A glutamate sits on a loop between helices in this site, next to a methionine, so that a charged group and a greasy surface lie side by side. The target is a phage protein from Acinetobacter, possibly a single domain of it, and the binder is a nanobody. All structures and outcomes here come from computation, not from measurement.

Target sequence: MKITLLEVQKVFTDMLNHRISREQAEAWAATKMNALDNNELFFDPATTEDLLWEAVLYLSGIGLKIAPDKYMENEDGIKEMFDSYWN

Starting nanobody: QLQLVESGGGLVQAGGSMRLSCAASGTISGYWMGWHRQAPGKQRELVARIFGKRTFYDDSVKGRFTISRDNTKNTVYLQMNSLKVEDTAVYYCAAAGRYGHGGGGLRMYWGQGTQVTVSS

This is the structural model for those sequences.
């Protein structure tokens, strides 16, 4: 299984534009984490490994809540995280 | 089981400075680390967080507060400058780590909280 900058960028933009839920972004991240645990994840290009993996870890908890109607991370935080990687 | 212990809270005059520390019982590398606060009669709110080298601040604290971490000491800091009466709250350290994976998200850990009181 490959992971690329464009793929991660699309997950962020889809989540920020409400095309996917935070829970869907978490599920995508879990798939990548499972692939890594099975030695089946490949970072393309390999020089982006640290960046892409940090993004996967971030997304793996993006749906965590501190109260019934309040996420741990807010949308402005997600936007700043995305902008710090690609802008 | 990751444990978080806050310290550094107390009474300070408006315009003053204070530094909060959050000592973790294990590695915080790869963790989402944050400070939340709860003022009387309000819900707990995110103040600042750090993930990797990426920081985020609530608009009410931008330019006044700085979050940082030392992975060798497993400690997160909140430097609070130019304190206002409105900053009075219980401040909580929070961590979210990898072991909450598998489509269910990260596992969250909370400290006990430390009171910060800003007097005019």
């Amino acid at each position: 299984m490959k992971i690329t900058l464009l793929e991660v960028q699309k997950v962020f933009t889809d989540m920020l534009n409400h095309r996917i839920s935070r829970e869907q972004a978490e599920a995508w991240a879990a798939t990548k984490m499972n692939a890594l645990d099975n030695n089946e994840l490949f970072f393309d290009p390999a020089t982006t490994e640290d960046l892409l993996w940090e993004a996967v870890l971030y997304l793996s908890g993006i749906g965590l809540k501190i109260a019934p109607d309040k996420y741990m991370e807010n949308e402005d935080g997600i936007k700043e995280m995305f902008d710090s990687y690609w802008n | 089981q990751l444990q978080l212990v806050e310290s550094g809270g107390g009474l300070v005059q408006a315009g003053g400075s204070m530094r909060l520390s959050c000592a973790a019982s294990g590695t915080i590398s790869g963790y989402w680390m944050g400070w939340h606060r709860q003022a009387p009669g309000k819900q707990r709110e995110l103040v600042a967080r750090i993930f990797g080298k990426r920081t985020f601040y609530d608009d009410s604290v931008k330019g006044r507060f700085t979050i940082s971490r030392d992975n060798t000491k497993n400690t997160v800091y909140l430097q609070m400058n130019s304190l206002k009466v409105e900053d009075t709250a219980v401040y909580y350290c929070a961590a979210a780590g990898r072991y909450g994976h598998g489509g269910g998200g990260l596992r969250m850990y909370w400290g006990q909280g430390t009171q910060v009181t800003v007097s005019s």

Numbering is sequential along each chain, not by an antibody scheme. In the starting model that glutamate, target Glu73, meets binder Trp32 in CDR1 and Arg49 in CDR2, while CDR3 covers its neighbor Met72. Each trial is made from and compared with the baseline, the best design so far.

Do G52I and F56P make the predicted association less stable? Yes, far less, and the start remains the baseline. In CDR2, Gly52 only grazes target Glu54, while Phe56 lies across target Asn74, Asp76, Gly77 and Glu80. The variant cannot be placed reliably. Proline removes an aromatic face and isoleucine adds bulk, and either could distort the loop.

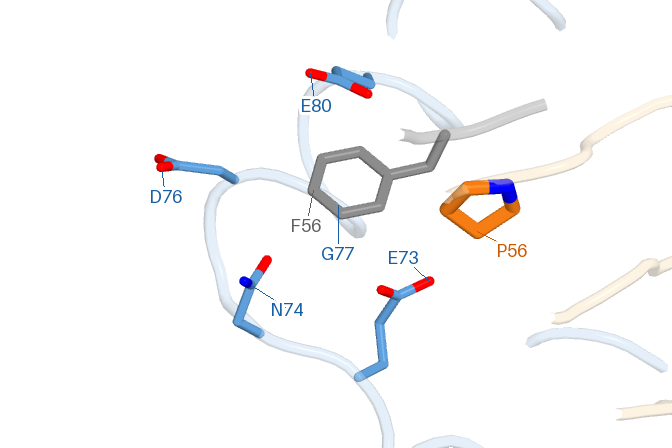
F56P beside target Asn74, Asp76, Gly77 and Glu80, with the old side chain gray, the new one orange and target residues blue. The close-ups each come from a single predicted structure, whose polar contacts are dashed; some don't hold up in repeat predictions, and the text doesn't count them.

How is a variant with R54G and G105L predicted to bind? More tightly than the baseline, which it replaces. Binder Arg54 in CDR2 rests on target Met81, Ser84 and Tyr85 and hydrogen-bonds to the Ser84 backbone. Glycine trades these contacts for a backbone hydrogen bond to Tyr85, perhaps by letting the loop settle closer. CDR3 position 105 makes no lasting contact either way, though the two substitutions are not tested apart.

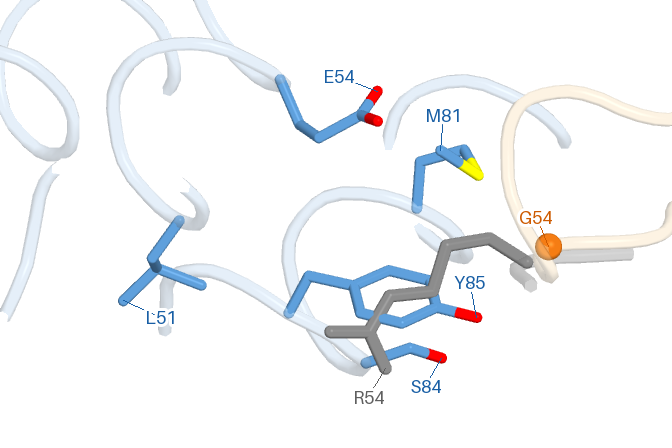
R54G near target Met81, Ser84 and Tyr85.

Is it true that R49L and F51M would cost the binder some binding? True, the predicted loss is large, and neither is kept. Binder Arg49 forms a salt bridge with target Glu73, touches Met81 and hydrogen-bonds to the Gly77 backbone. Its CDR2 neighbor Phe51 nestles among target Glu54, Leu57, Tyr58 and Met81. No dependable pose emerges, plausibly because leucine cannot make the polar bonds and methionine lacks the ring.

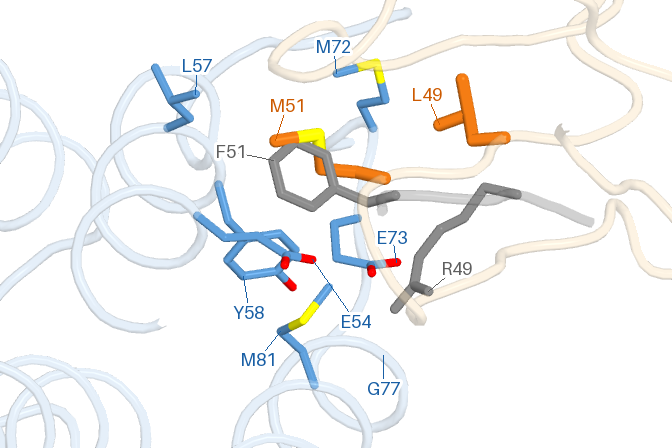
R49L and F51M among target Leu57, Tyr58, Glu73, Gly77 and Met81.

Do R49P and M108Q destabilize the modelled complex? Yes, greatly, so the baseline stands. Proline cannot supply the salt bridge from binder Arg49 to target Glu73, and glutamine puts a polar amide where CDR3 Met108 lies against target Leu64 and Met72. Either could be damaging, but the variant's placement is too uncertain to say.

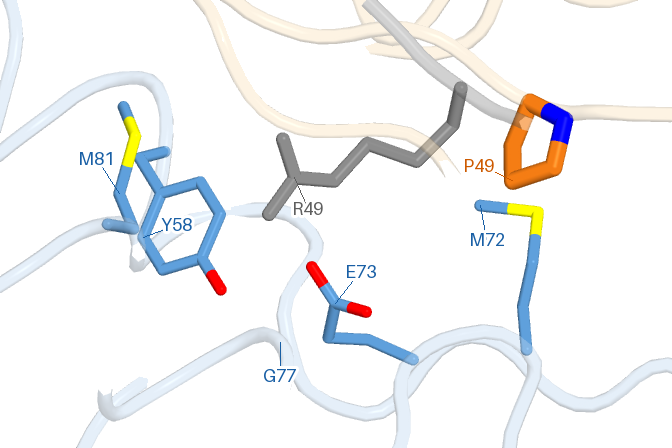
R49P facing target Glu73, Gly77 and Met81.

How does a variant with F56Y and L106F compare in predicted binding? It is much weaker and is set aside. Binder Tyr56 gains a hydrogen bond to target Asn74 but loses the phenylalanine's contacts with Asp76 and Glu80. In CDR3, Phe106 keeps the leucine's contacts with target Ser60, Gly61 and Leu64 but not Glu26. The added hydroxyl may displace the ring at 56, although this trial cannot apportion the loss.

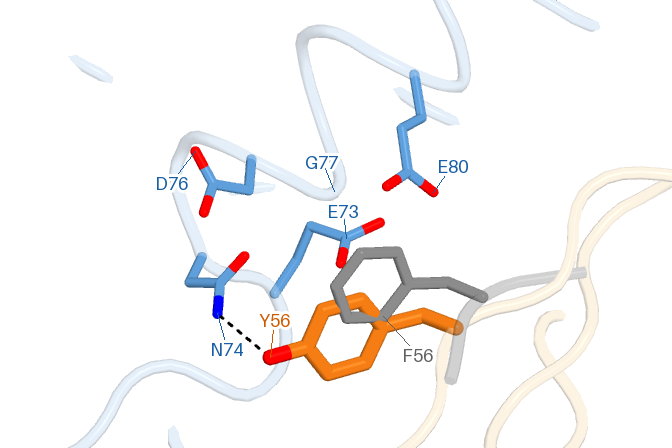
F56Y against target Asn74, Asp76, Gly77 and Glu80.

Would R49F and F56W cost the binder some of its hold? Yes, much of it by prediction, and both are dropped. Phenylalanine has no charge to offer target Glu73, and tryptophan may be too large for the spot binder Phe56 occupies over target Gly77. Both explanations are inferences, since the variant finds no convincing placement.

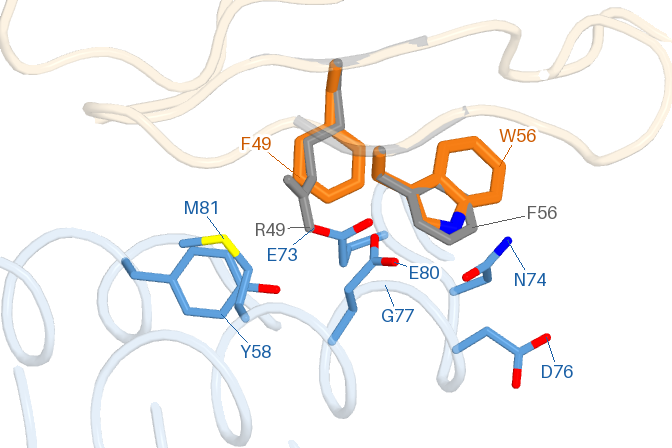
R49F and F56W laid onto the earlier design's pose, near target Glu73, Asn74, Gly77 and Glu80.

Do W32L and G54R make the computed association less stable? Yes, by a wide margin, leaving the baseline in place. Binder Leu32 keeps the tryptophan's contact with target Met72 and adds Tyr58. Binder Arg54 exchanges the glycine's backbone bond to target Tyr85 for a salt bridge with Glu54, a hydrogen bond to Ser84 and packing around Met81. These apparent gains do not explain the result.

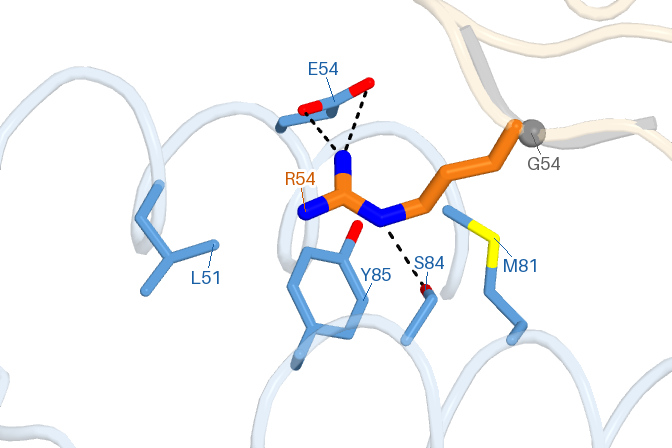
G54R beside target Glu54, Met81, Ser84 and Tyr85.

How is a variant with F51N and F56V expected to bind? Far more weakly than the baseline, so it goes no further. CDR2 loses two rings, one against target Leu57, Tyr58 and Met81 and the other over Gly77. The model is unsure where the variant sits, and a polar asparagine and a short valine probably cover these surfaces poorly.

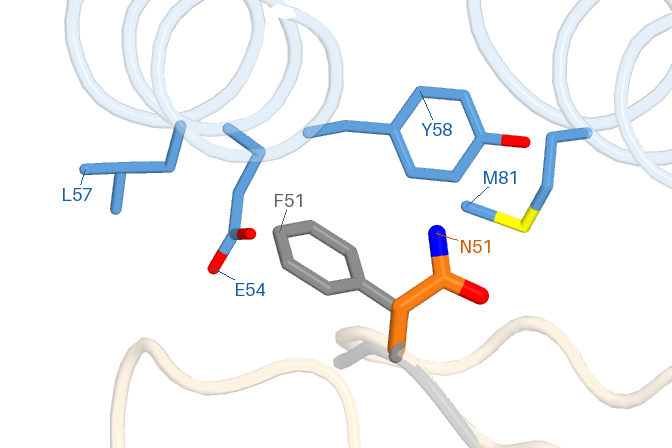
F51N laid onto the earlier design's pose, among target Glu54, Leu57, Tyr58 and Met81.

Is it true that G100Y and G103Y would cost some binding? False, predicted binding is about the same, and the baseline is unchanged. Neither CDR3 position touches the target steadily as glycine or as tyrosine, so the added rings seem to find no partner.

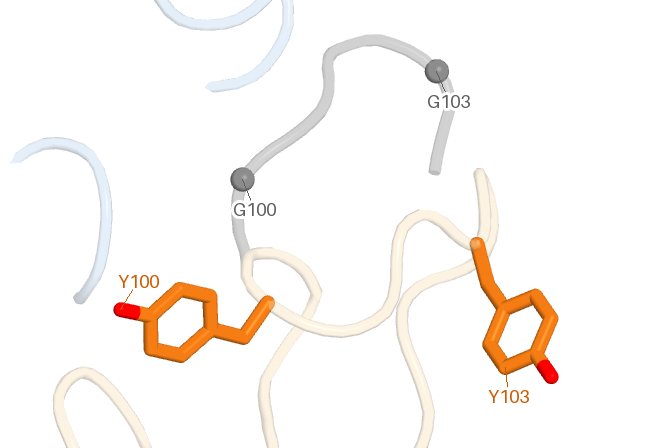
G100Y and G103Y, with the old binder laid onto the new pose and no target residue close enough to draw.

Do W32F and G54Y destabilize the predicted complex? Yes, severely, and neither is carried forward. Binder Phe32 touches target Tyr58 and Gly61 as well as Met72. Binder Tyr54 leans on target Glu54, Met81 and Tyr85 but lacks the glycine's backbone bond. Meanwhile binder Arg49 and Phe51 both lose Met81, suggesting that the new contacts disturb existing ones.

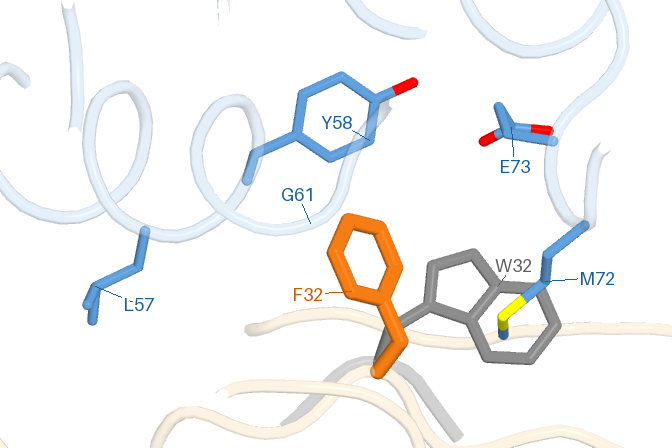
W32F near target Tyr58, Gly61, Met72 and Glu73.

How does a variant with L105G and M108I bind in the model? More tightly, and it becomes the baseline. Binder position 105 returns to glycine, still without a steady contact. Binder Ile108 keeps the methionine's contacts with target Leu64 and Met72 and adds Ile66, although binder Leu106 loses target Gly61. A stiffer, branched side chain may suit this hydrophobic loop, but its effect is not isolated.

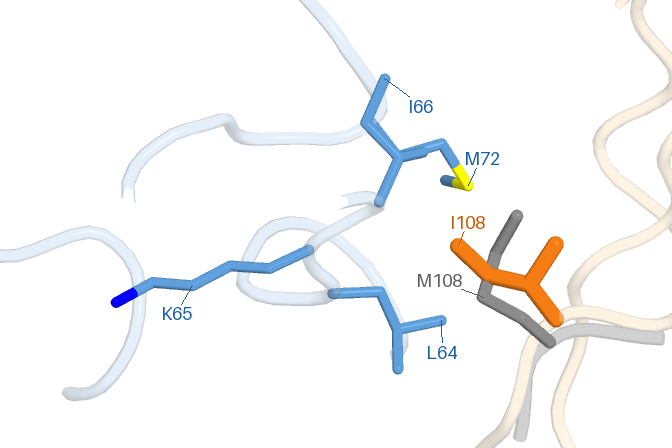
M108I against target Leu64, Ile66 and Met72.

Would A96Y and R98Y cost the binder some binding? Yes, the computed loss is large, and the baseline stays. In CDR3, Ala96 touches only target Met72, whereas tyrosine adds Gly61, Leu64 and a hydrogen bond to the Tyr58 backbone. Binder Tyr98 keeps the arginine's contact with target Met33, adds Leu57 and hydrogen-bonds to Asp37. The contacts leave the loss unexplained, though crowding or the missing positive charge could contribute.

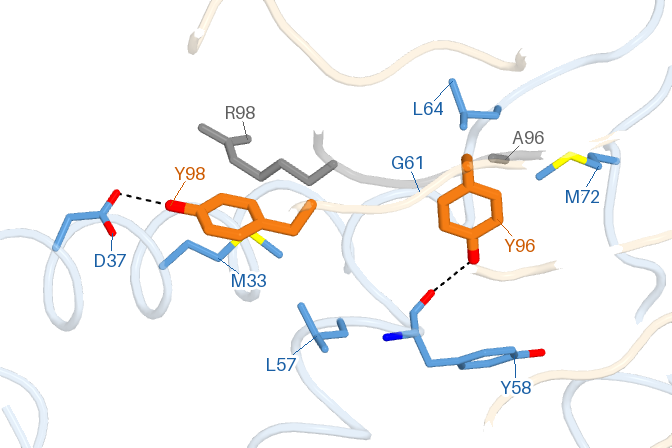
A96Y and R98Y among target Met33, Asp37, Tyr58, Leu64 and Met72.

Do W32L and I108L make the modelled association less stable? Yes, and both are discarded. In this baseline binder Trp32 donates a hydrogen bond to target Glu73, which leucine cannot do, though it picks up Tyr58. Binder Leu108 holds target Leu64 and Met72 but no longer reaches Ile66. Either lost contact could account for the decline.

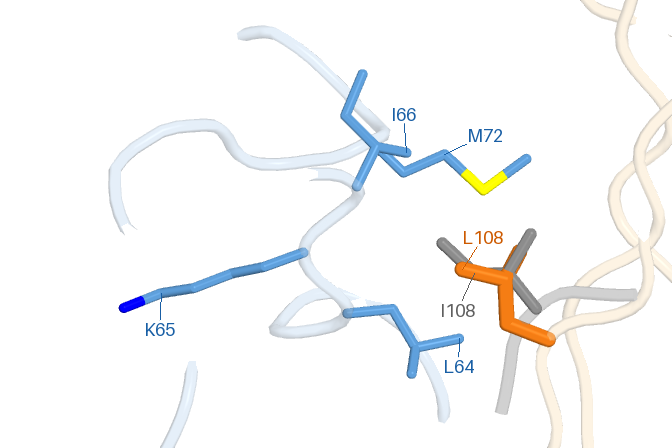
I108L beside target Leu64, Ile66 and Met72.

How is a variant with R49K and R107K predicted to bind? Much more weakly, so the baseline holds. Both substitutions preserve charge, yet no trustworthy pose results. CDR3 Arg107 merely brushes target Leu64, which makes position 49 the likelier cause. Arginine's broad guanidinium group can engage target Glu73 and the Gly77 backbone together, which lysine's single amine may not manage.

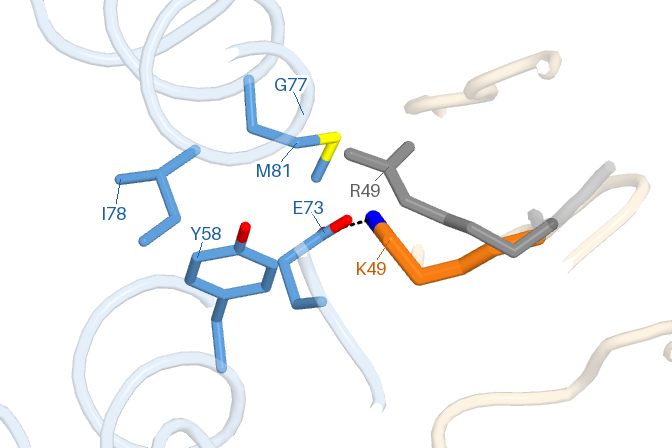
R49K facing target Glu73, Gly77 and Met81.

Is it true that W32F and G54R would cost some binding? True, predicted binding falls sharply, and the pair is dropped. Binder Phe32 loses the hydrogen bond to target Glu73. Binder Arg54 again forms a salt bridge with target Glu54 and bonds to Ser84, but the backbone bond to Tyr85 disappears. Binder Arg49 also stops packing against target Glu73 and Met81, hinting at a less snug fit.

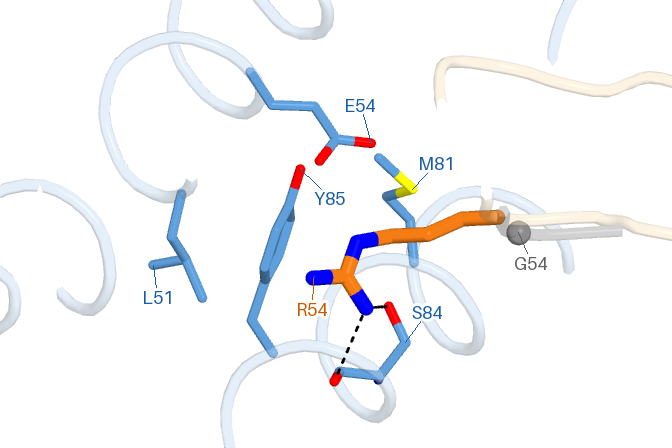
G54R near target Glu54, Met81, Ser84 and Tyr85.

Do F51S and A96R destabilize the computed complex? Yes, greatly, and the baseline is retained. Serine removes the binder's ring from target Leu57, Tyr58 and Met81, while arginine puts a long, charged chain where alanine meets target Met72. An unfilled hollow and crowding are both plausible, but there is no reliable structure to check.

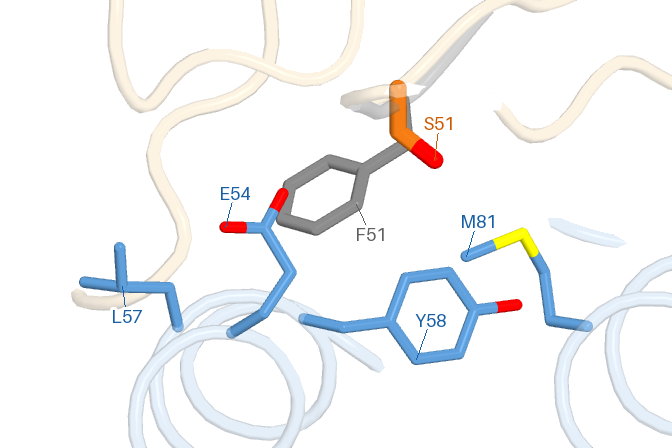
F51S laid onto the earlier design's pose, among target Glu54, Leu57, Tyr58 and Met81.

How does a variant with W32F and I108M compare in predicted binding? It is far weaker and is not kept. Binder Phe32 gains target Tyr58 and Gly61 but gives up the Glu73 hydrogen bond. Binder Met108 retains only target Met72, losing Leu64 and Ile66. Both changes may loosen the hold on the same target loop.

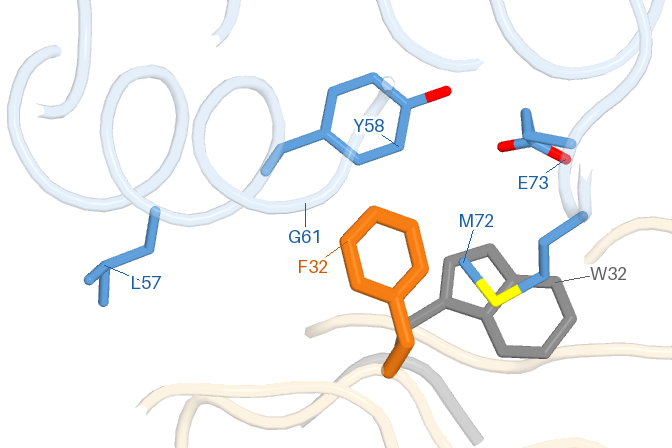
W32F beside target Tyr58, Gly61, Met72 and Glu73.

Would K53E and L106F cost the binder some binding? No, it is predicted to gain binding, and both are kept. In CDR2, Lys53 scarcely reaches target Tyr85, whereas Glu53 makes a backbone hydrogen bond to it. Binder Leu106 touches only target Ser60, while phenylalanine spreads over Met33, Ser60 and Gly61. Either may help. L106F fares poorly alongside F56Y, which casts suspicion on Tyr56, although the baselines differ.

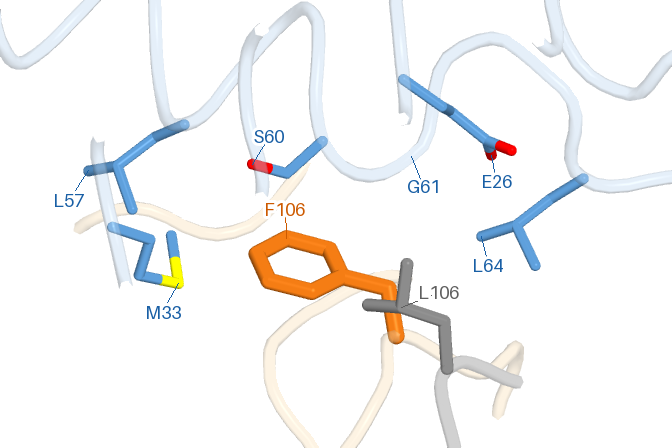
L106F against target Met33, Ser60 and Gly61.

This variant is the best overall, with a confidently modelled interface and far better predicted binding than the start. It carries K53E, R54G, L106F and M108I.

Final nanobody: QLQLVESGGGLVQAGGSMRLSCAASGTISGYWMGWHRQAPGKQRELVARIFGEGTFYDDSVKGRFTISRDNTKNTVYLQMNSLKVEDTAVYYCAAAGRYGHGGGGFRIYWGQGTQVTVSS

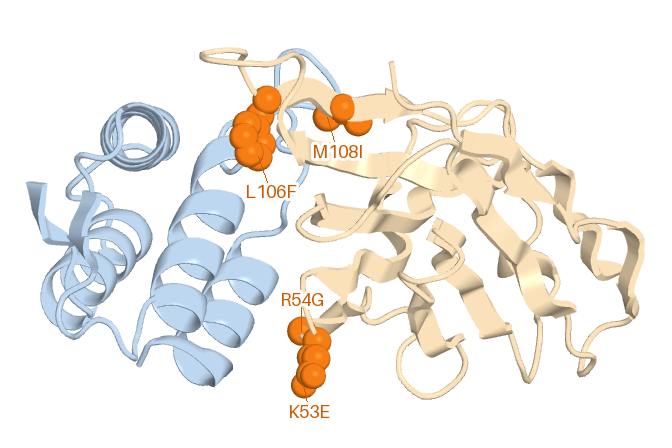
The whole final complex, with the target pale blue, the binder pale orange and the side chains that differ from the start as orange spheres.

What, then, does this target want from a binder? The predictions favor arginine at binder position 49, pairing with target Glu73 and bonding to the Gly77 backbone, and tryptophan at 32, covering target Met72 and also bonding to Glu73. They favor phenylalanines at 51, against target Leu57, Tyr58 and Met81, and at 56, over target Gly77. Near target Tyr85, the preferred design makes backbone hydrogen bonds through binder Glu53 and Gly54.

In CDR3, the favored combination is a small Ala96 against target Met72, Arg98 paired with target Asp37, Phe106 over target Met33, Ser60 and Gly61, and Ile108 on target Leu64 and Met72. The framework adds Trp110 against target Ile66 and a backbone bond from Arg44 to target Lys70.

Because substitutions come in pairs, each single preference is an inference. Still, the predictions argue against replacing binder Arg49, even with lysine, altering Phe51 or Phe56, shrinking Trp32, or adding bulk at 54 or 96, even when the larger side chain appears to touch more of the target.